The target is a helix-turn-helix (HTH) domain-containing protein from Paracoccus, and the sequence used may be just one domain of it. The site of interest is a helical surface with a short connecting loop, where hydrophobic and charged side chains sit close together. The binder is a 120-residue nanobody (VHH).

Target sequence: MPYEPNGPGWKRGATSADAAAKIAPRAETLRQMALDALRAAGEPMTADEIAARLRMDRLSIRPRISELKSAGRVVDSGQRGKTQAGKNAVRWRIAGAGGANHG

Starting nanobody: QVQLVESGGGLVQPGGSLRLSCAASGFTISDYLMSWVRQAPGEGFEWVSSINRRGDTFDGDSAKGRFTTSRDDAKNTLYLQMSNLQPEDTGVYYCATMGDPPSGPDFDSWGQGTQVTVSS

Modelled complex:
């Protein structure tokens, strides 16, 4: 235990309330930006494609897409793409956008 | 030393305009995603707008059609031009840089905010 959590910022073992307050506005901002990116693209995208469009790290964006999926804000479009590593990945679309399939 | 200082807030009548500035030091703002966020009294934070490293802007519902986010790289300063302000726009406006690392400290810097009050 050569380091203590007394340094400035979030690694000091801050209480969950303090950490959540600082994290929640950031996470919500990224979720909203991901939705805006999907709207602007006009087509489904993988989480990594969304990250590329935002010019953000895929590891900053992937959890936001998981959160949006869990909240029902995005759904599997039925289309597939690739992760940055080349694995198959779901292309997501915004949930409830009229419900119609647009080919 | 990373520092963000917002300014340009004040009291304005409905329909008025304000230009907010965010002067940054200790880092180059064009290397990061920069955002405007606001908090109305007694409410949570609301995303207003962002600008990415390429200069592309992303607008929240409250900003669309009324607010313009821009960046002056020579002055290392972020701007929010607000027009047609309404009482529901009242709140403290913050600029923020978002850290972007899984491999390093999750760094998230906020200014102290600038008060915007829209009242007749």
């Amino acid at each position: 235990m050569p380091y203590e959590p007394n340094g400035p910022g979030w690694k000091r073992g801050a209480t969950s309330a303090d950490a959540a307050a600082k994290i929640a506005p950031r996470a919500e901002t990224l979720r909203q930006m991901a939705l805006d990116a999907l709207r602007a693209a006009g087509e489904p995208m993988t989480a990594d494609e969304i990250a590329a469009r935002l010019r953000m790290d895929r590891l900053s964006i992937r959890p936001r897409i998981s959160e949006l999926k869990s909240a029902g804000r995005v759904v599997d479009s039925g289309q597939r793409g690739k992760t940055q590593a080349g694995k198959n990945a779901v292309r997501w679309r915004i949930a409830g956008a009229g419900g119609a399939n647009h080919g | 030393q990373v520092q963000l200082v917002e300014s340009g807030g004040g009291l304005v009548q409905p329909g008025g305009s304000l230009r907010l500035s965010c002067a940054a030091s200790g880092f180059t703002i064009s290397d990061y995603l920069m955002s405007w966020v606001r908090q109305a009294p007694g409410e949570g934070f609301e995303w207003v707008s962002s600008i990415n490293r390429r200069g592309d802007t992303f607008d929240g519902d409250s900003a669309k059609g009324r607010f313009t986010t821009s960046r002056d790289d020579a002055k290392n300063t972020l701007y929010l031009q607000m027009s047609n302000l309404q009482p529901e726009d009242t709140g403290v406006y913050y600029c923020a840089t978002m850290g972007d690392p899984p491999s390093g400290p999750d760094f998230d810097s906020w200014g102290q905010g600038t008060q915007v009050t829209v009242s007749s």

Numbering runs sequentially along each chain, with no antibody scheme. All structures and binding effects here are computed, not measured, and may be mistaken. Each variant is built on and compared with the best design so far, which I call the reference. That is initially the starting nanobody, which has no reliable modelled position on the target.

If S goes to Y at position 35, in CDR1, the nanobody is predicted to bind worse. This puts a bulky ring in place of a small hydroxyl side chain, but neither version docks convincingly, so no contact explains the result.

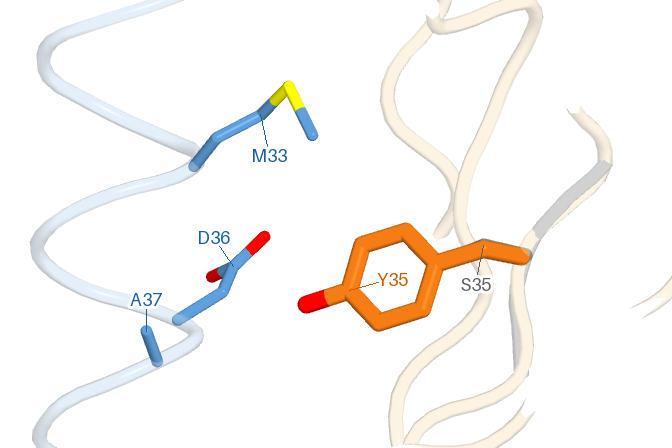
S to Y at position 35 near target M33, D36 and A37, with the old binder laid onto the new pose (in close-ups, old side chains are gray, new ones orange and target residues blue). These views use one predicted model apiece and draw its polar contacts as dashes; only those that persist from model to model count as bonds in the text.

Changing L to I at position 33 (CDR1) together with M to A at position 98 (CDR3) seems to hurt predicted binding. One substitution moves a branch toward the backbone and the other removes most of a side chain. Placement stays uncertain, and their effects can't be separated.

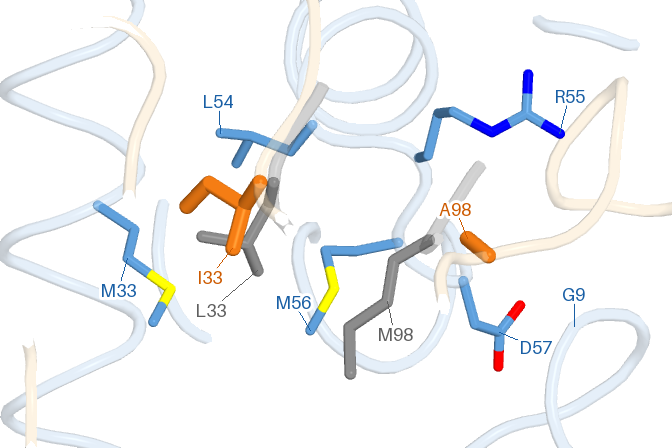
L to I at position 33 and M to A at position 98 with target G9, M33 and L54 to D57, the old binder laid onto the new pose.

F to D at position 58 (CDR2) plus P to G at position 105 (CDR3) leaves the modelled hold looser than the reference's. The pair trades an aromatic ring for a charge and frees up the CDR3 backbone, with no trustworthy pose to show which matters.

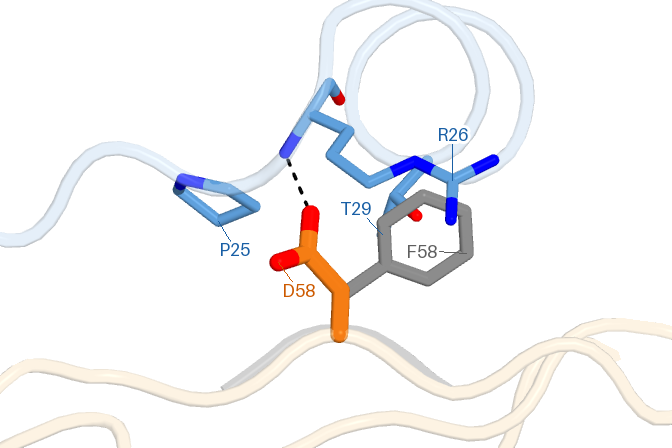
F to D at position 58 near target P25, R26 and T29, with the old binder laid onto the new pose.

Following R to Y at position 54, in CDR2, the nanobody is expected to bind more weakly. A positive charge gives way to a neutral ring, but the binder still has no settled position from which to read contacts.

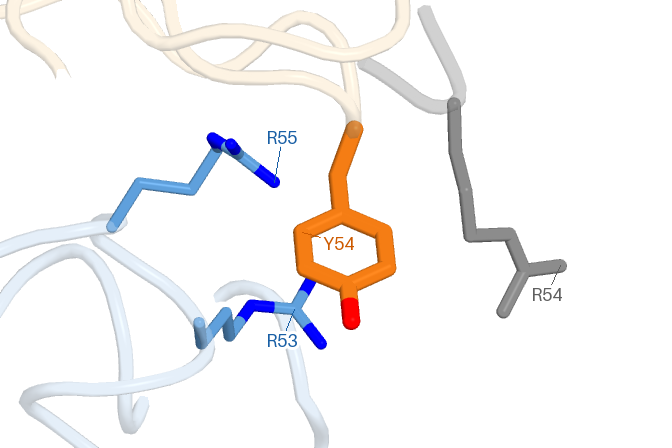
R to Y at position 54, shown with target R53 and R55.

The variant with L to E at position 33 is a weaker predicted hit than the reference. It makes a hydrophobic CDR1 position acidic, and its docking remains unresolved.

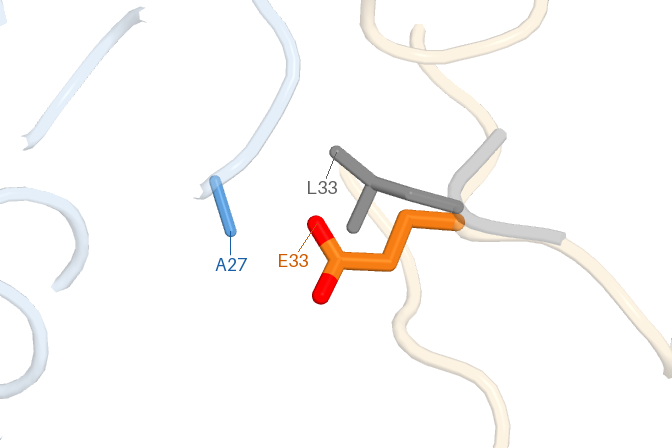
L to E at position 33 near target A27, with the old binder laid onto the new pose.

If D becomes V at position 100, in CDR3, binding is computed to be worse. V gives up the charge and side-chain hydrogen bonding of D, though neither residue has an identifiable partner in these models.

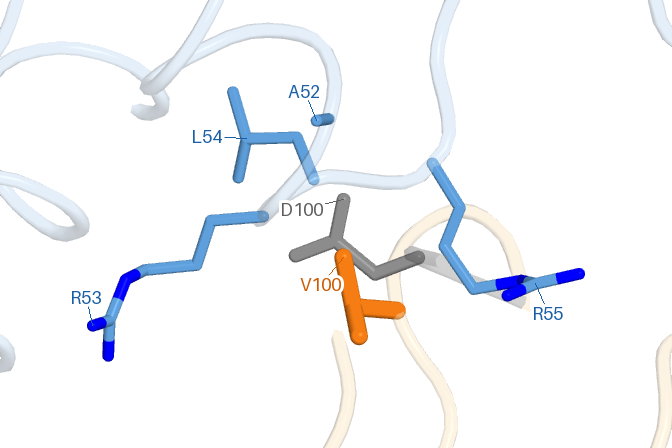
D to V at position 100 near target A52 to R55, with the old binder laid onto the new pose.

The L to P change at position 33 appears to hurt in the prediction. P restricts the backbone and removes its amide hydrogen, which might disturb CDR1, but there is no dependable complex to check that against.

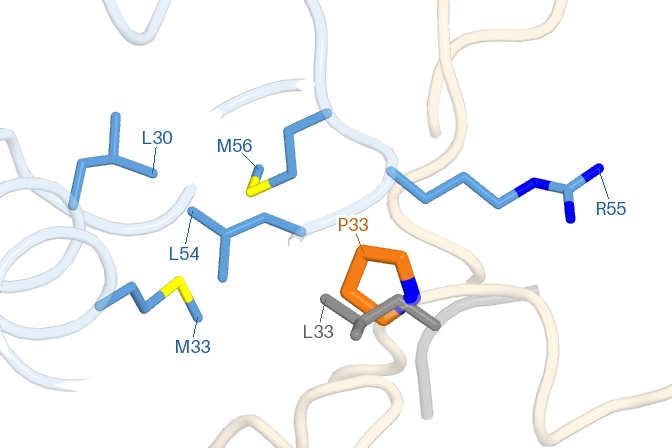
L to P at position 33, shown with target L30, M33, L54, R55 and M56.

D to W at position 100 loosens the predicted hold. The large ring offers plenty of surface for packing, yet like the smaller V it yields no well-defined binding mode.

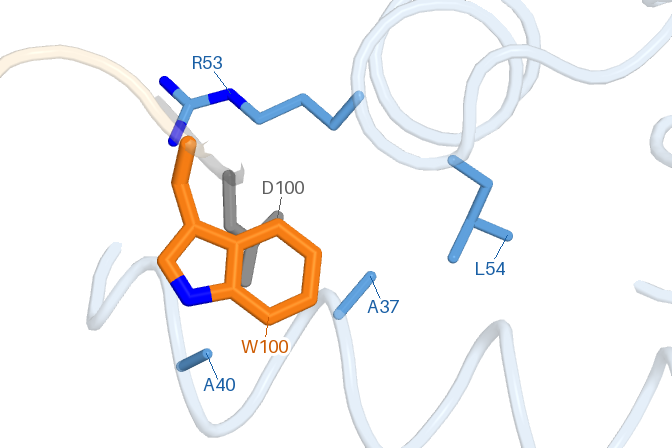
D to W at position 100 near target A37, A40, R53 and L54, with the old binder laid onto the new pose.

After R to N at position 53, in CDR2, modelled binding is weaker. The side chain becomes shorter and neutral, and the placement is too uncertain to say why that costs anything.

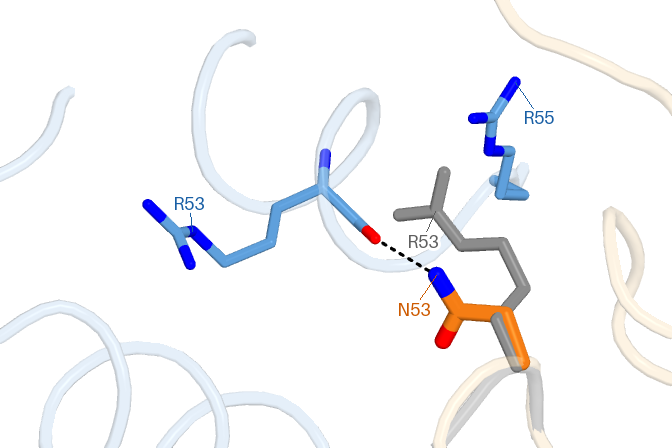
R to N at position 53 near target R53 and R55, with the old binder laid onto the new pose.

With N to M at position 52, also in CDR2, the nanobody is a weaker computed hit. A polar amide is replaced by a flexible hydrophobic chain, again without a credible pose. The starting sequence remains the reference.

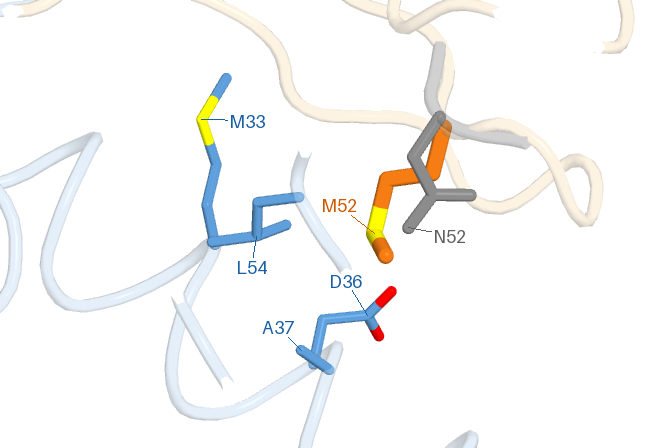
N to M at position 52 near target M33, D36, A37 and L54, with the old binder laid onto the new pose.

If G is replaced by A at position 99, in CDR3, the nanobody is predicted to bind better. It now takes up a defined position, with A99 just grazing target R26. That contact seems too slight to explain the gain, so my guess is that the methyl group limits the loop's flexibility and favors a shape that fits. This variant becomes the reference.

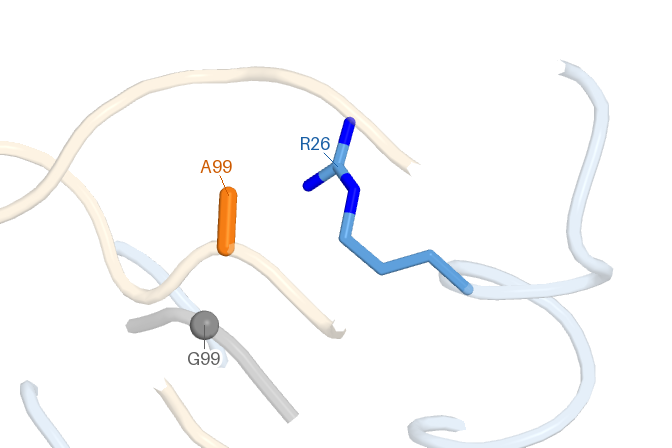
G to A at position 99, shown with target R26.

The P to H change at position 101, in CDR3, seems to hurt predicted binding badly. P101 only brushes target D57, L59 and S60, yet with H the model can no longer place the binder reliably. The proline may matter more for shaping the loop than for its own contacts.

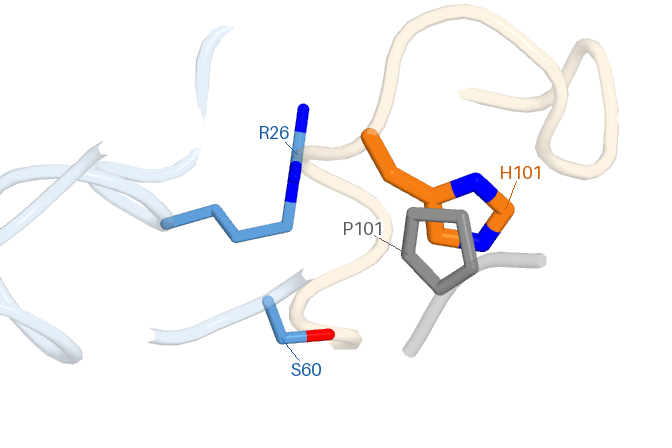
P to H at position 101 near target R26 and S60, with the variant laid onto the earlier design's pose.

L to R at position 33 leaves the modelled hold far looser. In the reference, binder L33 rests against target M56, and with R the defined pose disappears. A long, charged side chain is probably a poor match for that hydrophobic neighbor.

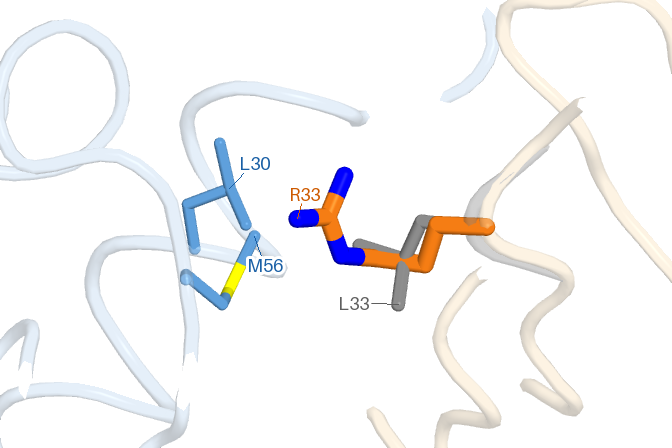
L to R at position 33 near target L30 and M56, with the variant laid onto the earlier design's pose.

Following M to S at position 34 (CDR1) and R to Y at position 54 (CDR2), the nanobody is expected to bind much more strongly. Position 34 has no consistent target contact before or after. Binder R54 lies against target R55, bringing like charges together, while Y54 keeps the packing without the repulsion. The pose also shifts: binder V37 meets target W10, binder E43 forms a salt bridge with target K11, and binder F45 makes a backbone-to-backbone hydrogen bond with target G9.

Relieving the repulsion is a plausible contribution, but Y54 alone fared worse in the starting sequence. Its value may depend on A99, S34 or both, so neither new substitution can take sole credit. Both carry forward into the reference.

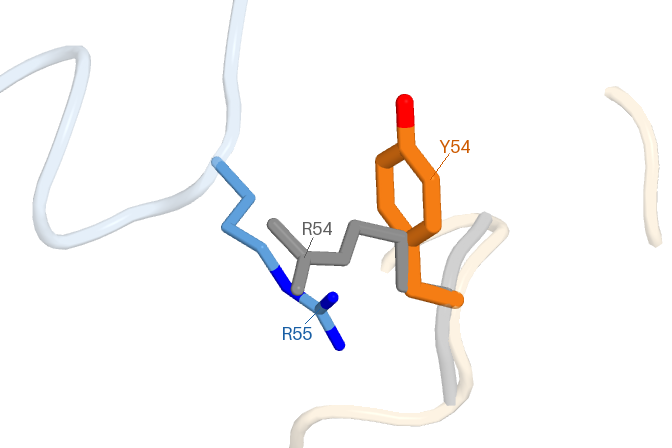
R to Y at position 54 beside target R55, with the old binder laid onto the new pose.

The variant with P to Y at position 105, in CDR3, is a far weaker predicted hit. Neither residue keeps up a contact with the target, so direct interactions don't explain it. The pose moves, which suggests an indirect effect through loop shape.

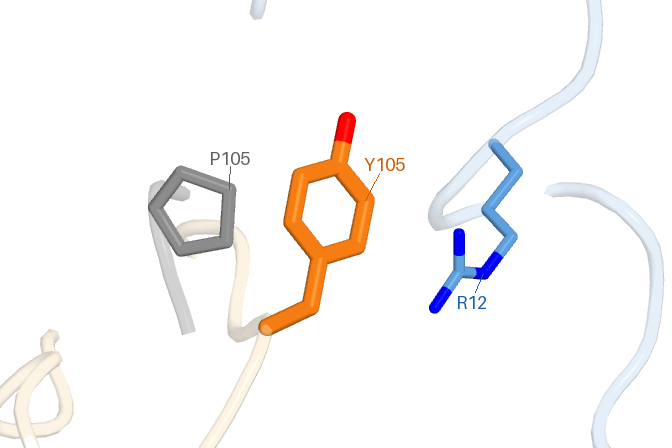
P to Y at position 105 near target R12, with the old binder laid onto the new pose.

If L goes to I at position 33 and N to L at position 52, computed binding is much worse. In the reference, binder L33 sits against target M33 and M56, and binder N52 hydrogen bonds to the backbone of target L54. The variant has no reliable pose. A leucine side chain can't make that bond and isoleucine may fit differently, so either could be responsible.

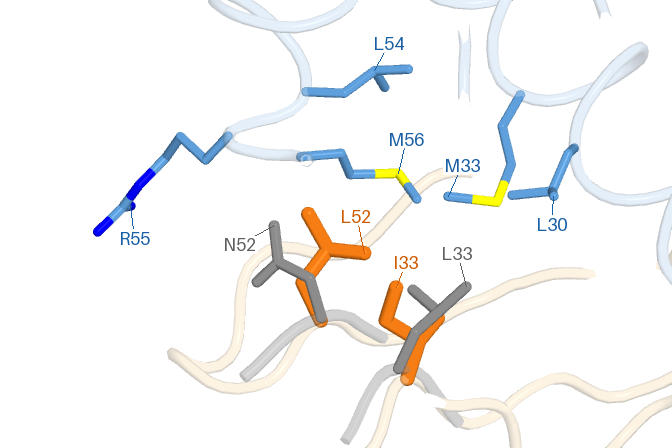
L to I at position 33 and N to L at position 52, shown with target L30, M33, L54, R55 and M56.

Changing S to E at position 35 along with P to N at position 102 (CDR3) seems to hurt greatly in the model. Binder S35 lightly touches target T29 and binder P102 lies against target L59 and S60, whereas the variant fails to dock convincingly. Crowding a charge in near T29 and losing the proline's packing are both possible causes.

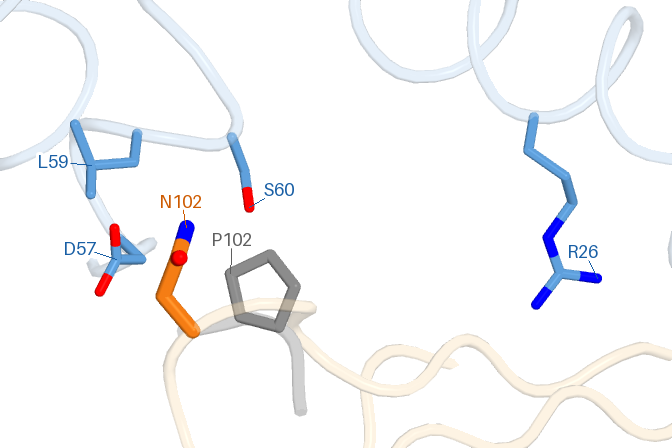
P to N at position 102, shown with target R26, D57, L59 and S60.

M to F at position 98, in CDR3, leaves the predicted hold tighter. M98 packs against target R26, while F98 spreads across P25, R26 and T29. A flat, rigid ring likely covers this stretch of helix better than a flexible chain. The pose shifts and the salt bridge from binder E43 to target K11 is lost, but the variant still comes out ahead and becomes the reference.

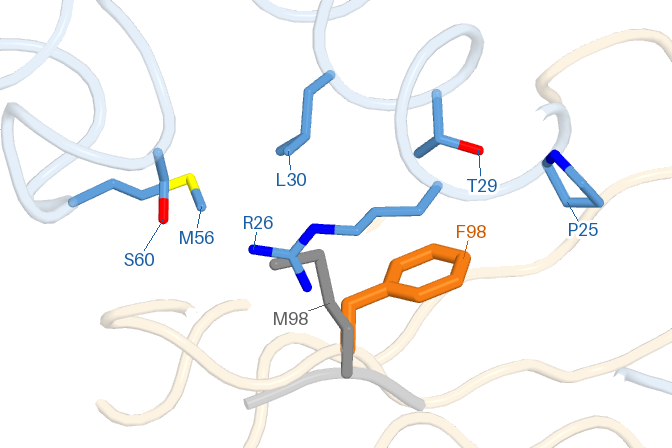
M to F at position 98, shown with target P25, R26, T29, L30, M56 and S60.

Following L to M at position 33, the nanobody is expected to bind more weakly. The methionine touches the same target residues as the leucine, M33 and M56, but the pose shifts and binder F98 loses its contact with target P25. Even a conservative swap here may reposition the binder enough to spoil packing elsewhere.

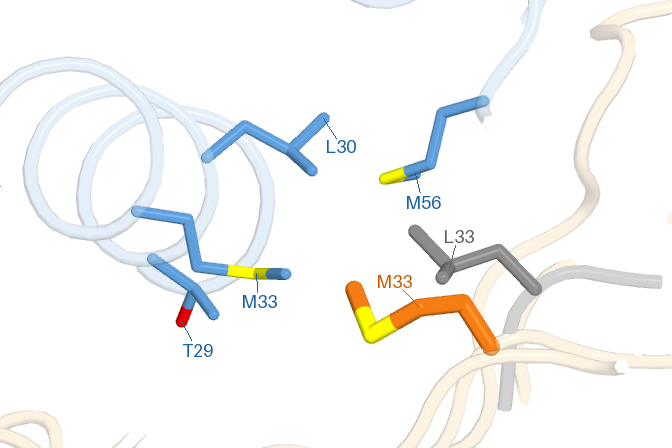
L to M at position 33, shown with target T29, L30, M33 and M56.

The best design overall therefore carries M to S at position 34, R to Y at position 54, M to F at position 98 and G to A at position 99. It is predicted to bind far better than the start, with a confidently modelled interface.

Final nanobody: QVQLVESGGGLVQPGGSLRLSCAASGFTISDYLSSWVRQAPGEGFEWVSSINRYGDTFDGDSAKGRFTTSRDDAKNTLYLQMSNLQPEDTGVYYCATFADPPSGPDFDSWGQGTQVTVSS

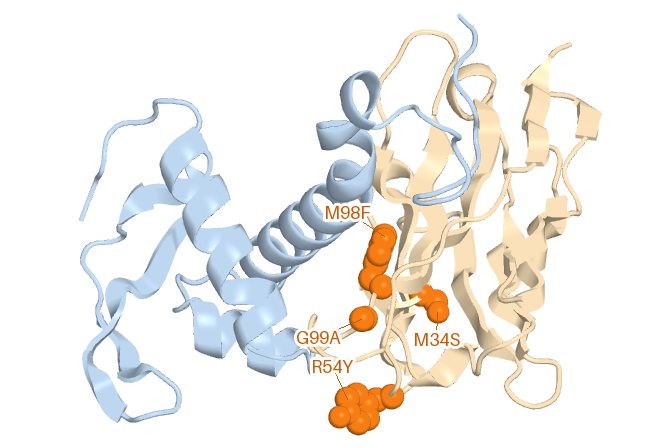
The whole final complex, with the target pale blue, the binder pale orange and the side chains that differ from the start as orange spheres.

For this target, the predictions favor hydrophobic cover around its M33, L54 and M56. Binder L33 contacts both methionines, S50 and F58 meet target M33, and F58 also reaches target L54. Framework W47 lies along target T29, Q32, M33 and D36. Position 33 does best as leucine, since every variant replacing it fares worse.

At target P25 and R26, the models favor an aromatic ring at binder position 98 and alanine at 99, whose backbone hydrogen bonds to R26 in the final complex. Binder W110 adds packing on P25, and binder D108 forms a salt bridge with R26.

Around the target's loop, the favored side chains are neutral or acidic. Binder Y54 packs against target R55, binder D56 pairs with its charge, and the amide of binder N52 bonds to the backbone of target L54. Binder D100 hydrogen bonds to the backbone of target D57 and to S60, while P101 and P102 rest on target D57 and L59 respectively. Target D36 forms a salt bridge with binder K64 but also lies near the like-charged binder D61, which no variant tests.

The predictions argue against a charge at binder position 33, a hydrophobic replacement for N52 or D100, and swapping out the CDR3 prolines, though some of that evidence comes from paired substitutions or uncertain poses. They also suggest avoiding a positive charge opposite target R55 once the binder is seated there.